User: How does this 73-residue minibinder sit on its target, a bacterial dTDP-4-dehydrorhamnose 3,5-epimerase?

Target: MKFTPARLPGVWIIDLELREDERGFLARTFCEREFQQHGLNTRWPQCNLTLTRRRGTIRGLHYQADPKPEIKLIRCAVGAIWDVLVDLRRNSPTFGQWEAFELTGQNRRMLYVPGGIAHGFQCLQDNSEVFYHMSEFYHPELARGVRWNDPQLAIPWPLPNPILSERDRQLPLLAELP

Starting binder: GLEPLREAVRFFRSRGAKRAELFVSNGSDGSRFLVIKYVADGLTRYFSLPWNEDYAPYADAIYELDDLEELLR

Predicted structure:
């Protein structure tokens, strides 16, 4: 796998190395040794798969709070998403900034996302699937977020009139976070 | 100051990006950001910078990054 740092500190872009022949390819999507060589988390007690049916749907922006923050390894397995990371780490030089990526089933790019970063995406193609490795168990009492249309983030979502869950519509604004 | 934009351009070039689109993203409360859209290693990426009025001459355009880096000197 090829590991490239993103602009947000501690975020990594991970590219697959394909072993191709006439039938298609084989690629390693996780290797404990390669992750250890970059000082990255290697323990993923939970993995999740999402299916997002409708183009334009937003999921996010989510993180899990202390004392059980989660590191994520994220891949668009099918379709396409506009994936966004928001730096909520108060001591970060990029606090309140964001970075986004067009992740697809064709480019197969993965994101390594440290704790304290809120994650979300807009679905770019119907029936897109996203695969997650999580460094921590889900703790609903620690599930937090920031609002998708927060004016201080001014995220330029690529598609208008998004579909969101009621929970995601009602997430706090950045200014409302302690 | 232009240094956050200069630093960003140097970083994107070091990653093999050749072109970028710079545009403004406006929050409903009047907050503004300069957004830099670029392609590196076949991946389309977006990075936000908090708005600075010194960016105004460079916003809402597409650049070859070599040209943009020269303009920012």
């Amino acid at each position: 796998m090829k590991f490239t740092p993103a602009r947000l500190p501690g975020v990594w872009i991970i590219d697959l190395e394909l072993r191709e022949d006439e039938r298609g390819f084989l690629a390693r999507t996780f290797c404990e040794r390669e992750f250890q060589q970059h000082g990255l988390n290697t323990r993923w007690p939970q993995c999740n798969l999402t299916l997002t049916r409708r183009r334009g749907t937003i999921r996010g922006l989510h993180y899990q709070a202390d004392p059980k923050p989660e590191i994520k390894l994220i891949r668009c397995a099918v379709g396409a998403i506009w994936d966004v990371l928001v730096d909520l780490r108060r001591n970060s030089p990029t606090f309140g900034q964001w970075e986004a990526f067009e992740l697809t089933g064709q480019n197969r790019r993965m994101l390594y996302v440290p704790g304290g970063i809120a994650h979300g995406f807009q679905c770019l193609q119907d029936n897109s699937e996203v695969f997650y490795h999580m460094s921590e168990f889900y703790h609903p009492e620690l599930a937090r977020g920031v609002r998708w249309n927060d004016p201080q983030l001014a995220i330029p979502w690529p598609l208008p009139n998004p579909i969101l869950s009621e929970r995601d519509r009602q997430l706090p604004l950045l200014a409302e976070l302690p | 100051g232009l240094e956050p934009l200069r630093e960003a351009v140097r970083f994107f070039r070091s990653r093999g990006a050749k072109r970028a689109e710079l545009f403004v993203s406006n929050g409903s409360d009047g907050s503004r950001f300069l957004v830099i859209k670029y392609v590196a290693d076949g991946l389309t990426r977006y990075f936000s910078l908090p708005w600075n009025e010194d960016y105004a001459p460079y916003a809402d355009a597409i650049y070859e990054l070599d040209d943009l880096e020269e303009l920012l000197r």

Expert: All structures and binding outcomes here are computed, not measured. The binder's third strand pairs with a target strand, its Thr44, Tyr46 and Ser48 making backbone hydrogen bonds to the target's Glu102, Ala100 and Trp98. Alongside, binder Leu43 rests on target Ile13, and binder Val35 on target Trp98. Binder Asp41 forms a salt bridge with target Lys2, and the first helix lies against target Arg7. This design is the initial baseline.

User: Classify the D29N, P50Y candidate as affinity-enhancing, affinity-reducing or neutral.

Expert: Predicted to be about neutral, so the baseline stays. Binder Asn29 touches target Pro151 as aspartate did. Binder Tyr50 keeps proline's contact with target Gln97, reaches Gly96 and hydrogen-bonds to Phe95's backbone, with no evident net benefit.

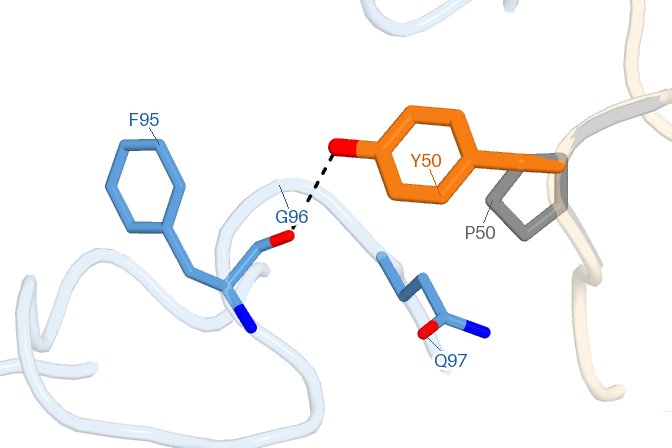
P50Y beside target Phe95, Gly96 and Gln97, with the old side chain gray, the new orange and target residues blue. In every panel, a dashed line is a polar contact in that particular model; the text counts only contacts that most of the models share.

User: Does L43W with F47Y reduce the binder's hold?

Expert: Yes, the predicted hold is greatly reduced. Binder Leu43 lay against target Ile13 and Arg109, and binder Phe47 against target Arg7 and Glu99. Larger side chains may not fit along the paired strand, but this candidate cannot be placed reliably.

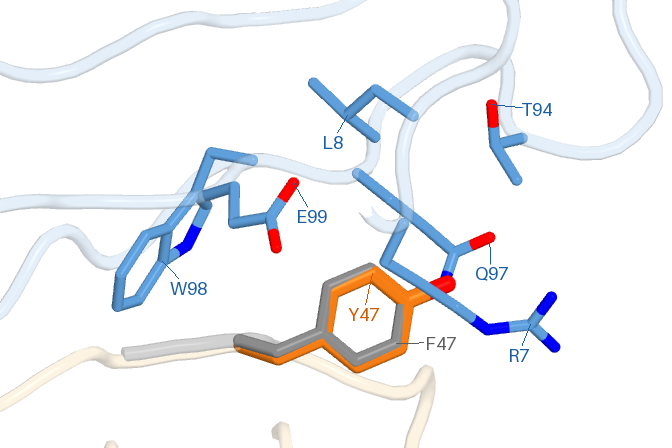
F47Y near target Arg7 and Glu99.

User: Summarise the binding consequence of D29N with D41E.

Expert: Enhanced binding is predicted, and this becomes the baseline. Binder Asn29 still touches target Pro151. Binder Glu41, though longer than aspartate, makes the same salt bridge to target Lys2 and backbone hydrogen bond to Arg109. The contacts leave the gain unexplained.

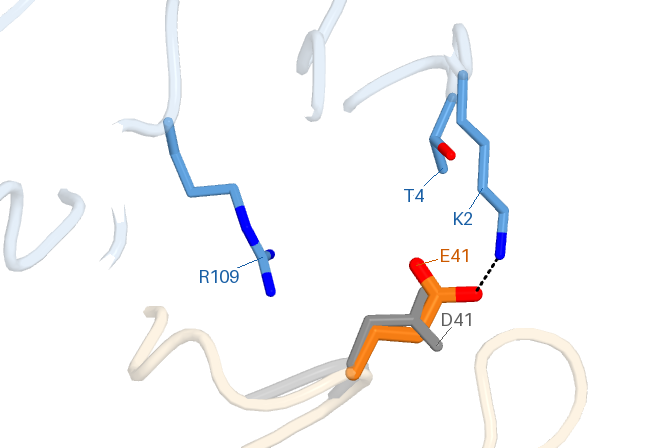
D41E near target Lys2, Thr4 and Arg109.

User: How would you classify E41L?

Expert: As strongly affinity-reducing in the prediction, with no dependable placement. Leucine cannot replace glutamate's salt bridge to target Lys2, which suggests that this binder loop benefits from a negative charge.

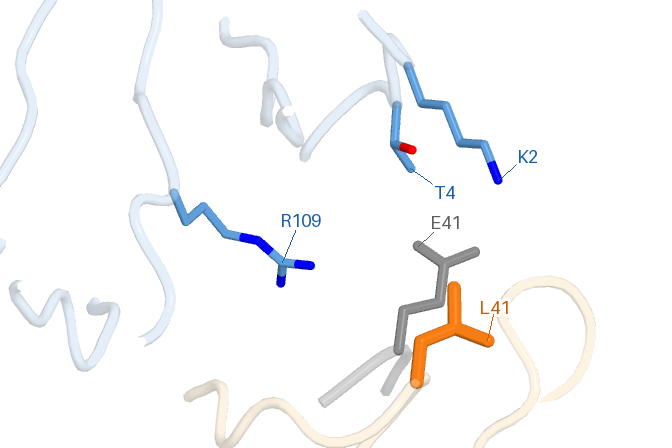
E41L near target Lys2, Thr4 and Arg109.

User: Do N26R and L43S loosen the hold?

Expert: Yes, the modelled hold is far weaker. Binder residue 26 only grazes target Ala154 either way. Binder Ser43 hydrogen-bonds to target Arg109 but gives up leucine's packing there and on Ile13. Binder Tyr46 also loses target Glu102, and binder Glu41 approaches the like-charged target Asp15. Lost hydrophobic cover is a plausible cause, though neither swap is isolated.

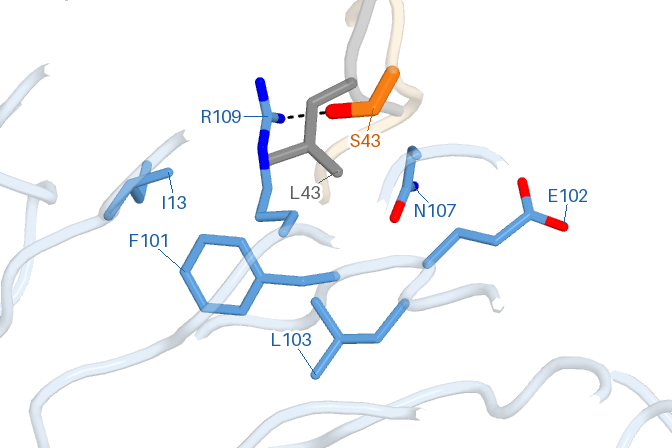
L43S near target Ile13, Phe101 and Arg109.

User: Summarise the effect of F11N with R15V.

Expert: Predicted binding is enhanced, and both swaps join the baseline. In the binder's helix, Phe11 lay on target Ala6 and Arg7, whereas Asn11 touches Arg7 and hydrogen-bonds to it. Binder Val15 drops arginine's contact with target Thr4. Meanwhile, binder Phe12 settles against target Arg7, and binder Arg45 gains a salt bridge to target Glu99. The helix may sit better, through either swap or both.

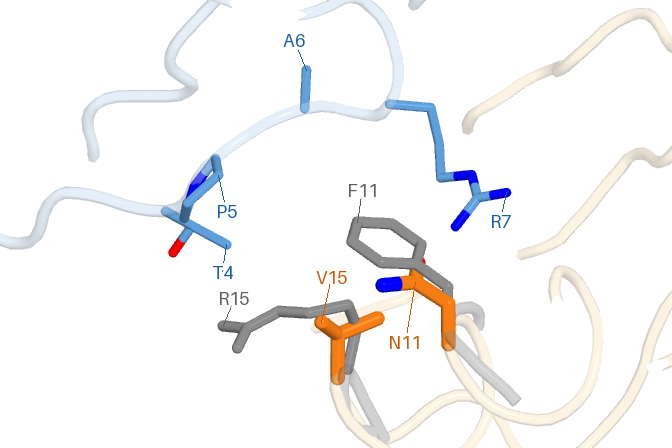
F11N and R15V beside target Thr4, Pro5, Ala6 and Arg7.

User: Which class does V35K with L49K fall into?

Expert: Sharply affinity-reducing, by prediction, and the bound arrangement is uncertain. Binder Val35 rested on target Trp98, while binder Leu49 only brushed target Gln97. Putting charges in place of these nonpolar side chains may disturb the interface or the binder's own fold.

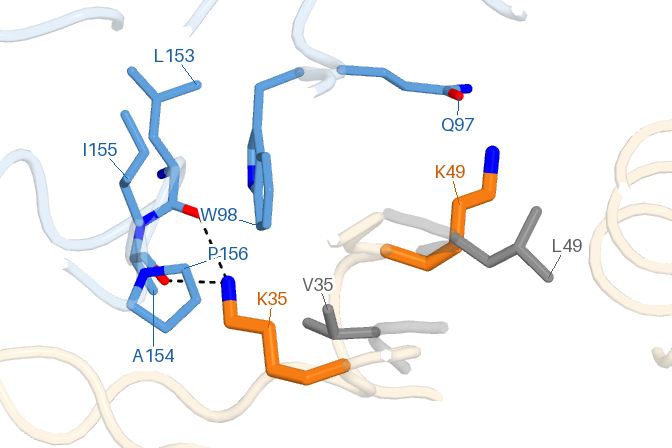
V35K and L49K near target Gln97, Trp98 and Pro156.

User: Does Y38H with E41Y weaken the hold?

Expert: Yes, the computed hold is reduced. Binder His38 loses tyrosine's faint contacts with target Arg7 and Glu99. Binder Tyr41 keeps the backbone hydrogen bond to target Arg109 but lacks the Lys2 salt bridge. That fits a preference for an acid here, although Y38H may contribute.

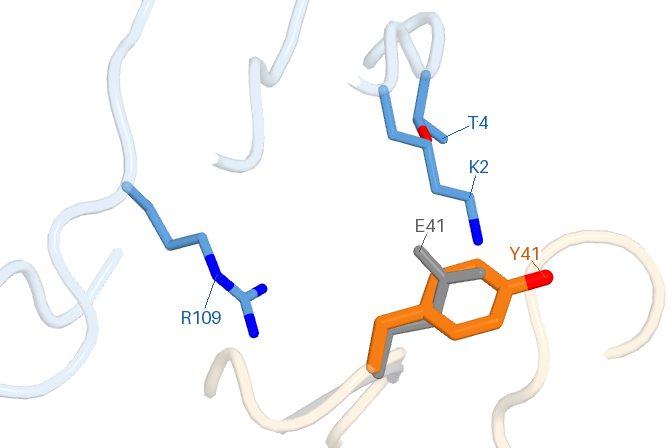
E41Y near target Lys2, Thr4 and Arg109.

User: What is the binding consequence of E41D?

Expert: Essentially unaltered predicted binding, so the baseline keeps Glu41. Aspartate preserves both links to target Lys2 and Arg109, suggesting that charge matters more than length.

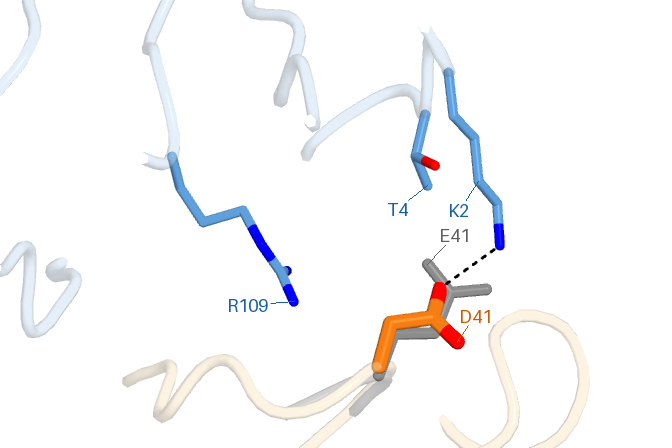
E41D near target Lys2, Thr4 and Arg109.

User: Classify the N11W, P50Q candidate.

Expert: Predicted to be strongly affinity-reducing. Binder Trp11 lies against target Ala6 and Arg7 but lacks asparagine's hydrogen bond, and binder Gln50 loses proline's contact with target Gln97. Target Arg7 also loses its salt bridge with binder Glu7 and its packing with binder Phe12. New contacts elsewhere, such as binder Val35 with target Pro156, apparently do not compensate. The bulky ring may unsettle the helix, though neither swap is isolated.

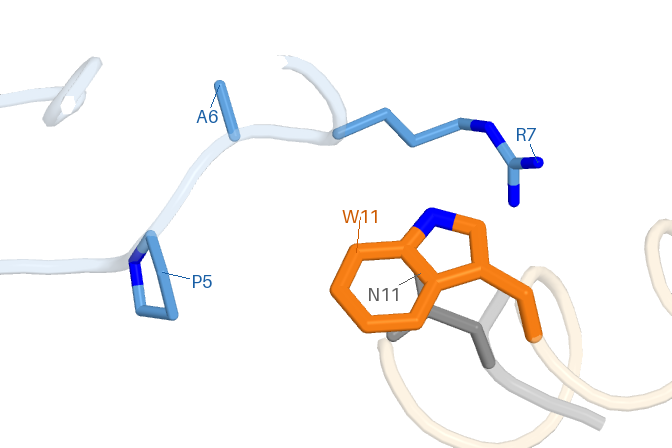
N11W beside target Pro5, Ala6 and Arg7.

User: Is the hold reduced by N29A with G42I?

Expert: Yes, the expected hold falls steeply, with no trustworthy structure to inspect. Binder Asn29 touched target Pro151, and binder Gly42 skimmed target Arg109. Glycine permits loop shapes that branched isoleucine resists, but either swap could be responsible.

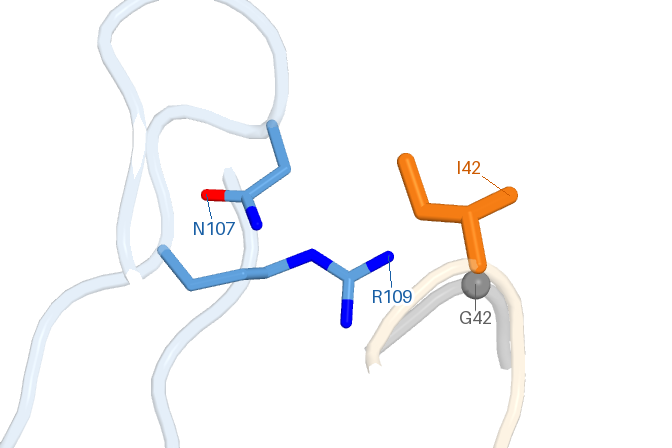
G42I, laid onto the earlier design's pose, near target Asn107 and Arg109.

User: Summarise what S25G with Y38F does to binding.

Expert: Predicted binding is much reduced, and the new contacts are uncertain. Binder Ser25 hydrogen-bonded to target Ala154's backbone, while binder Tyr38 scarcely met the target. Both swaps remove a hydroxyl, and glycine may also loosen the first strand.

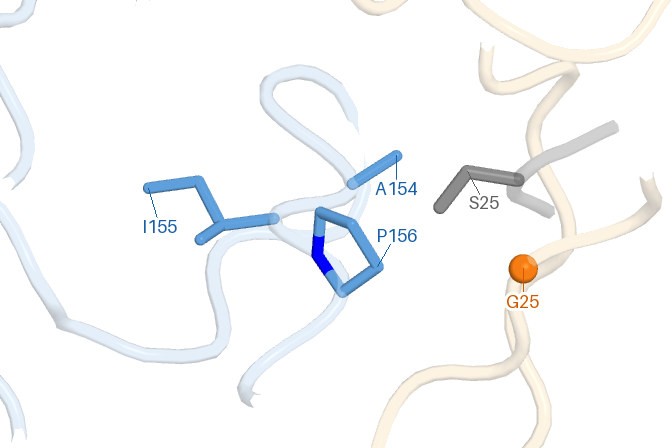
S25G beside target Ala154, Ile155 and Pro156.

User: Is F33K enhancing, reducing or neutral?

Expert: Affinity-enhancing, as modelled, and this candidate becomes the baseline. Binder Phe33 lay against target Gln97, Leu153 and Ala154. Lysine keeps the Leu153 contact and hydrogen-bonds to target Gly96's backbone, so a nonpolar stem with a polar tip seems to suit this spot. Binder Ser25 gains packing against target Ala154, while binder Ser31 leaves target Gln152.

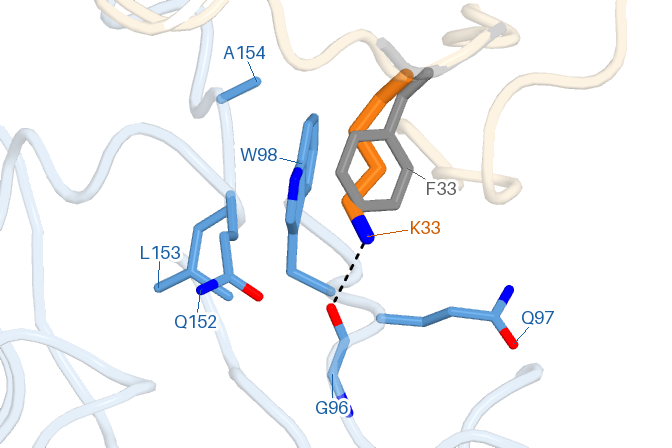
F33K near target Gly96, Gln97, Leu153 and Ala154.

User: Do F12D and F47D reduce the hold?

Expert: Yes, the predicted hold is reduced. Binder Asp12 hardly reaches target Arg7, where phenylalanine packed. Binder Asp47 gains a salt bridge to Arg7 but puts negative charge beside target Glu99, which the old ring touched. Binder Asn11 also loses packing against Arg7, and binder Ser48 its hydrogen bond to target Gln97. Repulsion and lost packing may outweigh the new bridge.

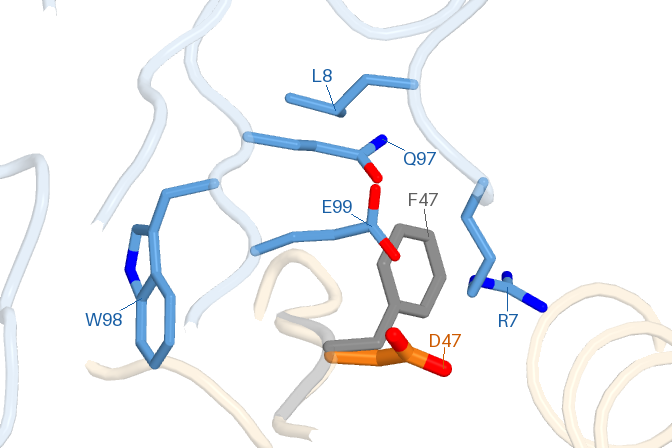
F47D near target Arg7, Gln97 and Glu99.

User: Summarise the consequence of R13K with E41D.

Expert: Predicted binding is about the same, and the baseline stands. Neither arginine nor lysine at binder position 13 engages the target consistently. Binder Asp41 retains the links to target Lys2 and Arg109, though it lies near the like-charged Asp15.

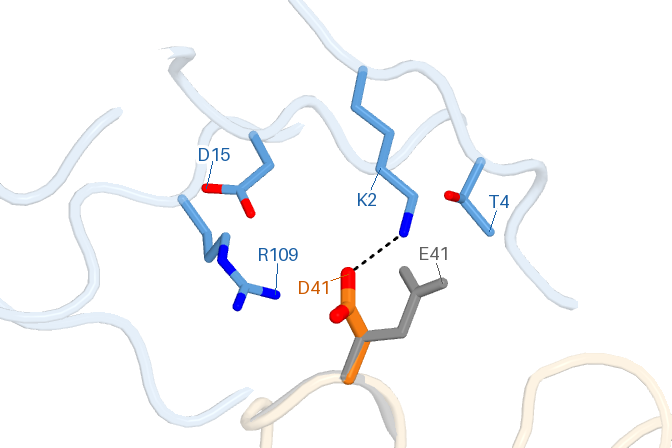
E41D near target Lys2, Asp15 and Arg109.

User: How would you classify N11L with Y46H?

Expert: As greatly affinity-reducing in the prediction. Binder Leu11 loses asparagine's contact with target Arg7, and binder Phe12 lets go too. Binder His46 keeps the contacts with target Trp82 and Trp98 and the backbone pairing with Ala100, even adding a hydrogen bond to Trp82. However, it loses tyrosine's packing on target Ala100 and Glu102 and its hydrogen bond to Glu102. The shorter ring, the loosened helix contacts or both may explain the drop.

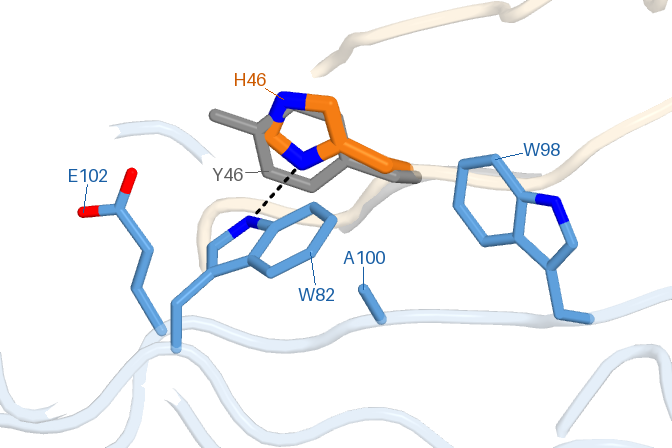
Y46H beside target Trp82, Trp98, Ala100 and Glu102.

User: Which design ranks best overall?

Expert: The baseline carrying F11N, R15V, D29N, F33K and D41E. It is predicted to bind far better than the start, with a confidently modelled interface.

Its sequence: GLEPLREAVRNFRSVGAKRAELFVSNGSNGSRKLVIKYVAEGLTRYFSLPWNEDYAPYADAIYELDDLEELLR

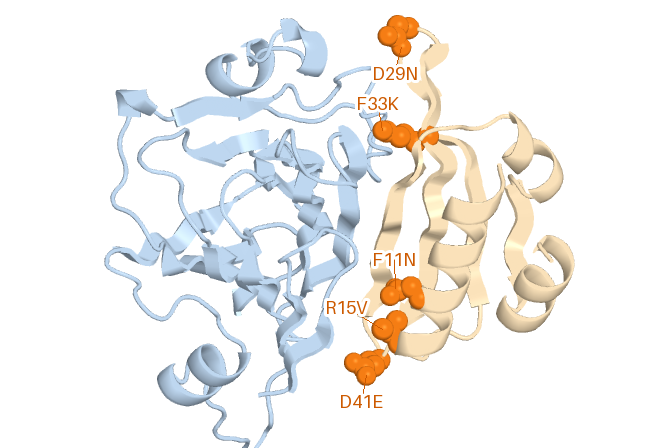
The whole final complex, target pale blue and binder pale orange, with side chains that differ from the start as orange spheres.

User: What does this target want from a binder?

Expert: The predictions favor backbone pairing through binder residues 44, 46 and 48, surrounded by nonpolar and aromatic packing: Val35 on target Trp98, Leu43 on target Ile13, Tyr46 spanning target Trp82 and Glu102, and Phe47 against target Arg7.

Single swaps give the clearest guidance, favoring an acid of either length at binder position 41, facing target Lys2, and lysine over phenylalanine at 33, reaching target Gly96. Paired swaps more tentatively support binder Asn11 and Phe12 around target Arg7, Ser25 beside target Ala154, and Gly42 in the loop.

The predictions argue against removing the acid at binder position 41 and, less certainly, against charges at 35 or 47, a much larger or smaller side chain at 43, or a shorter ring at 46.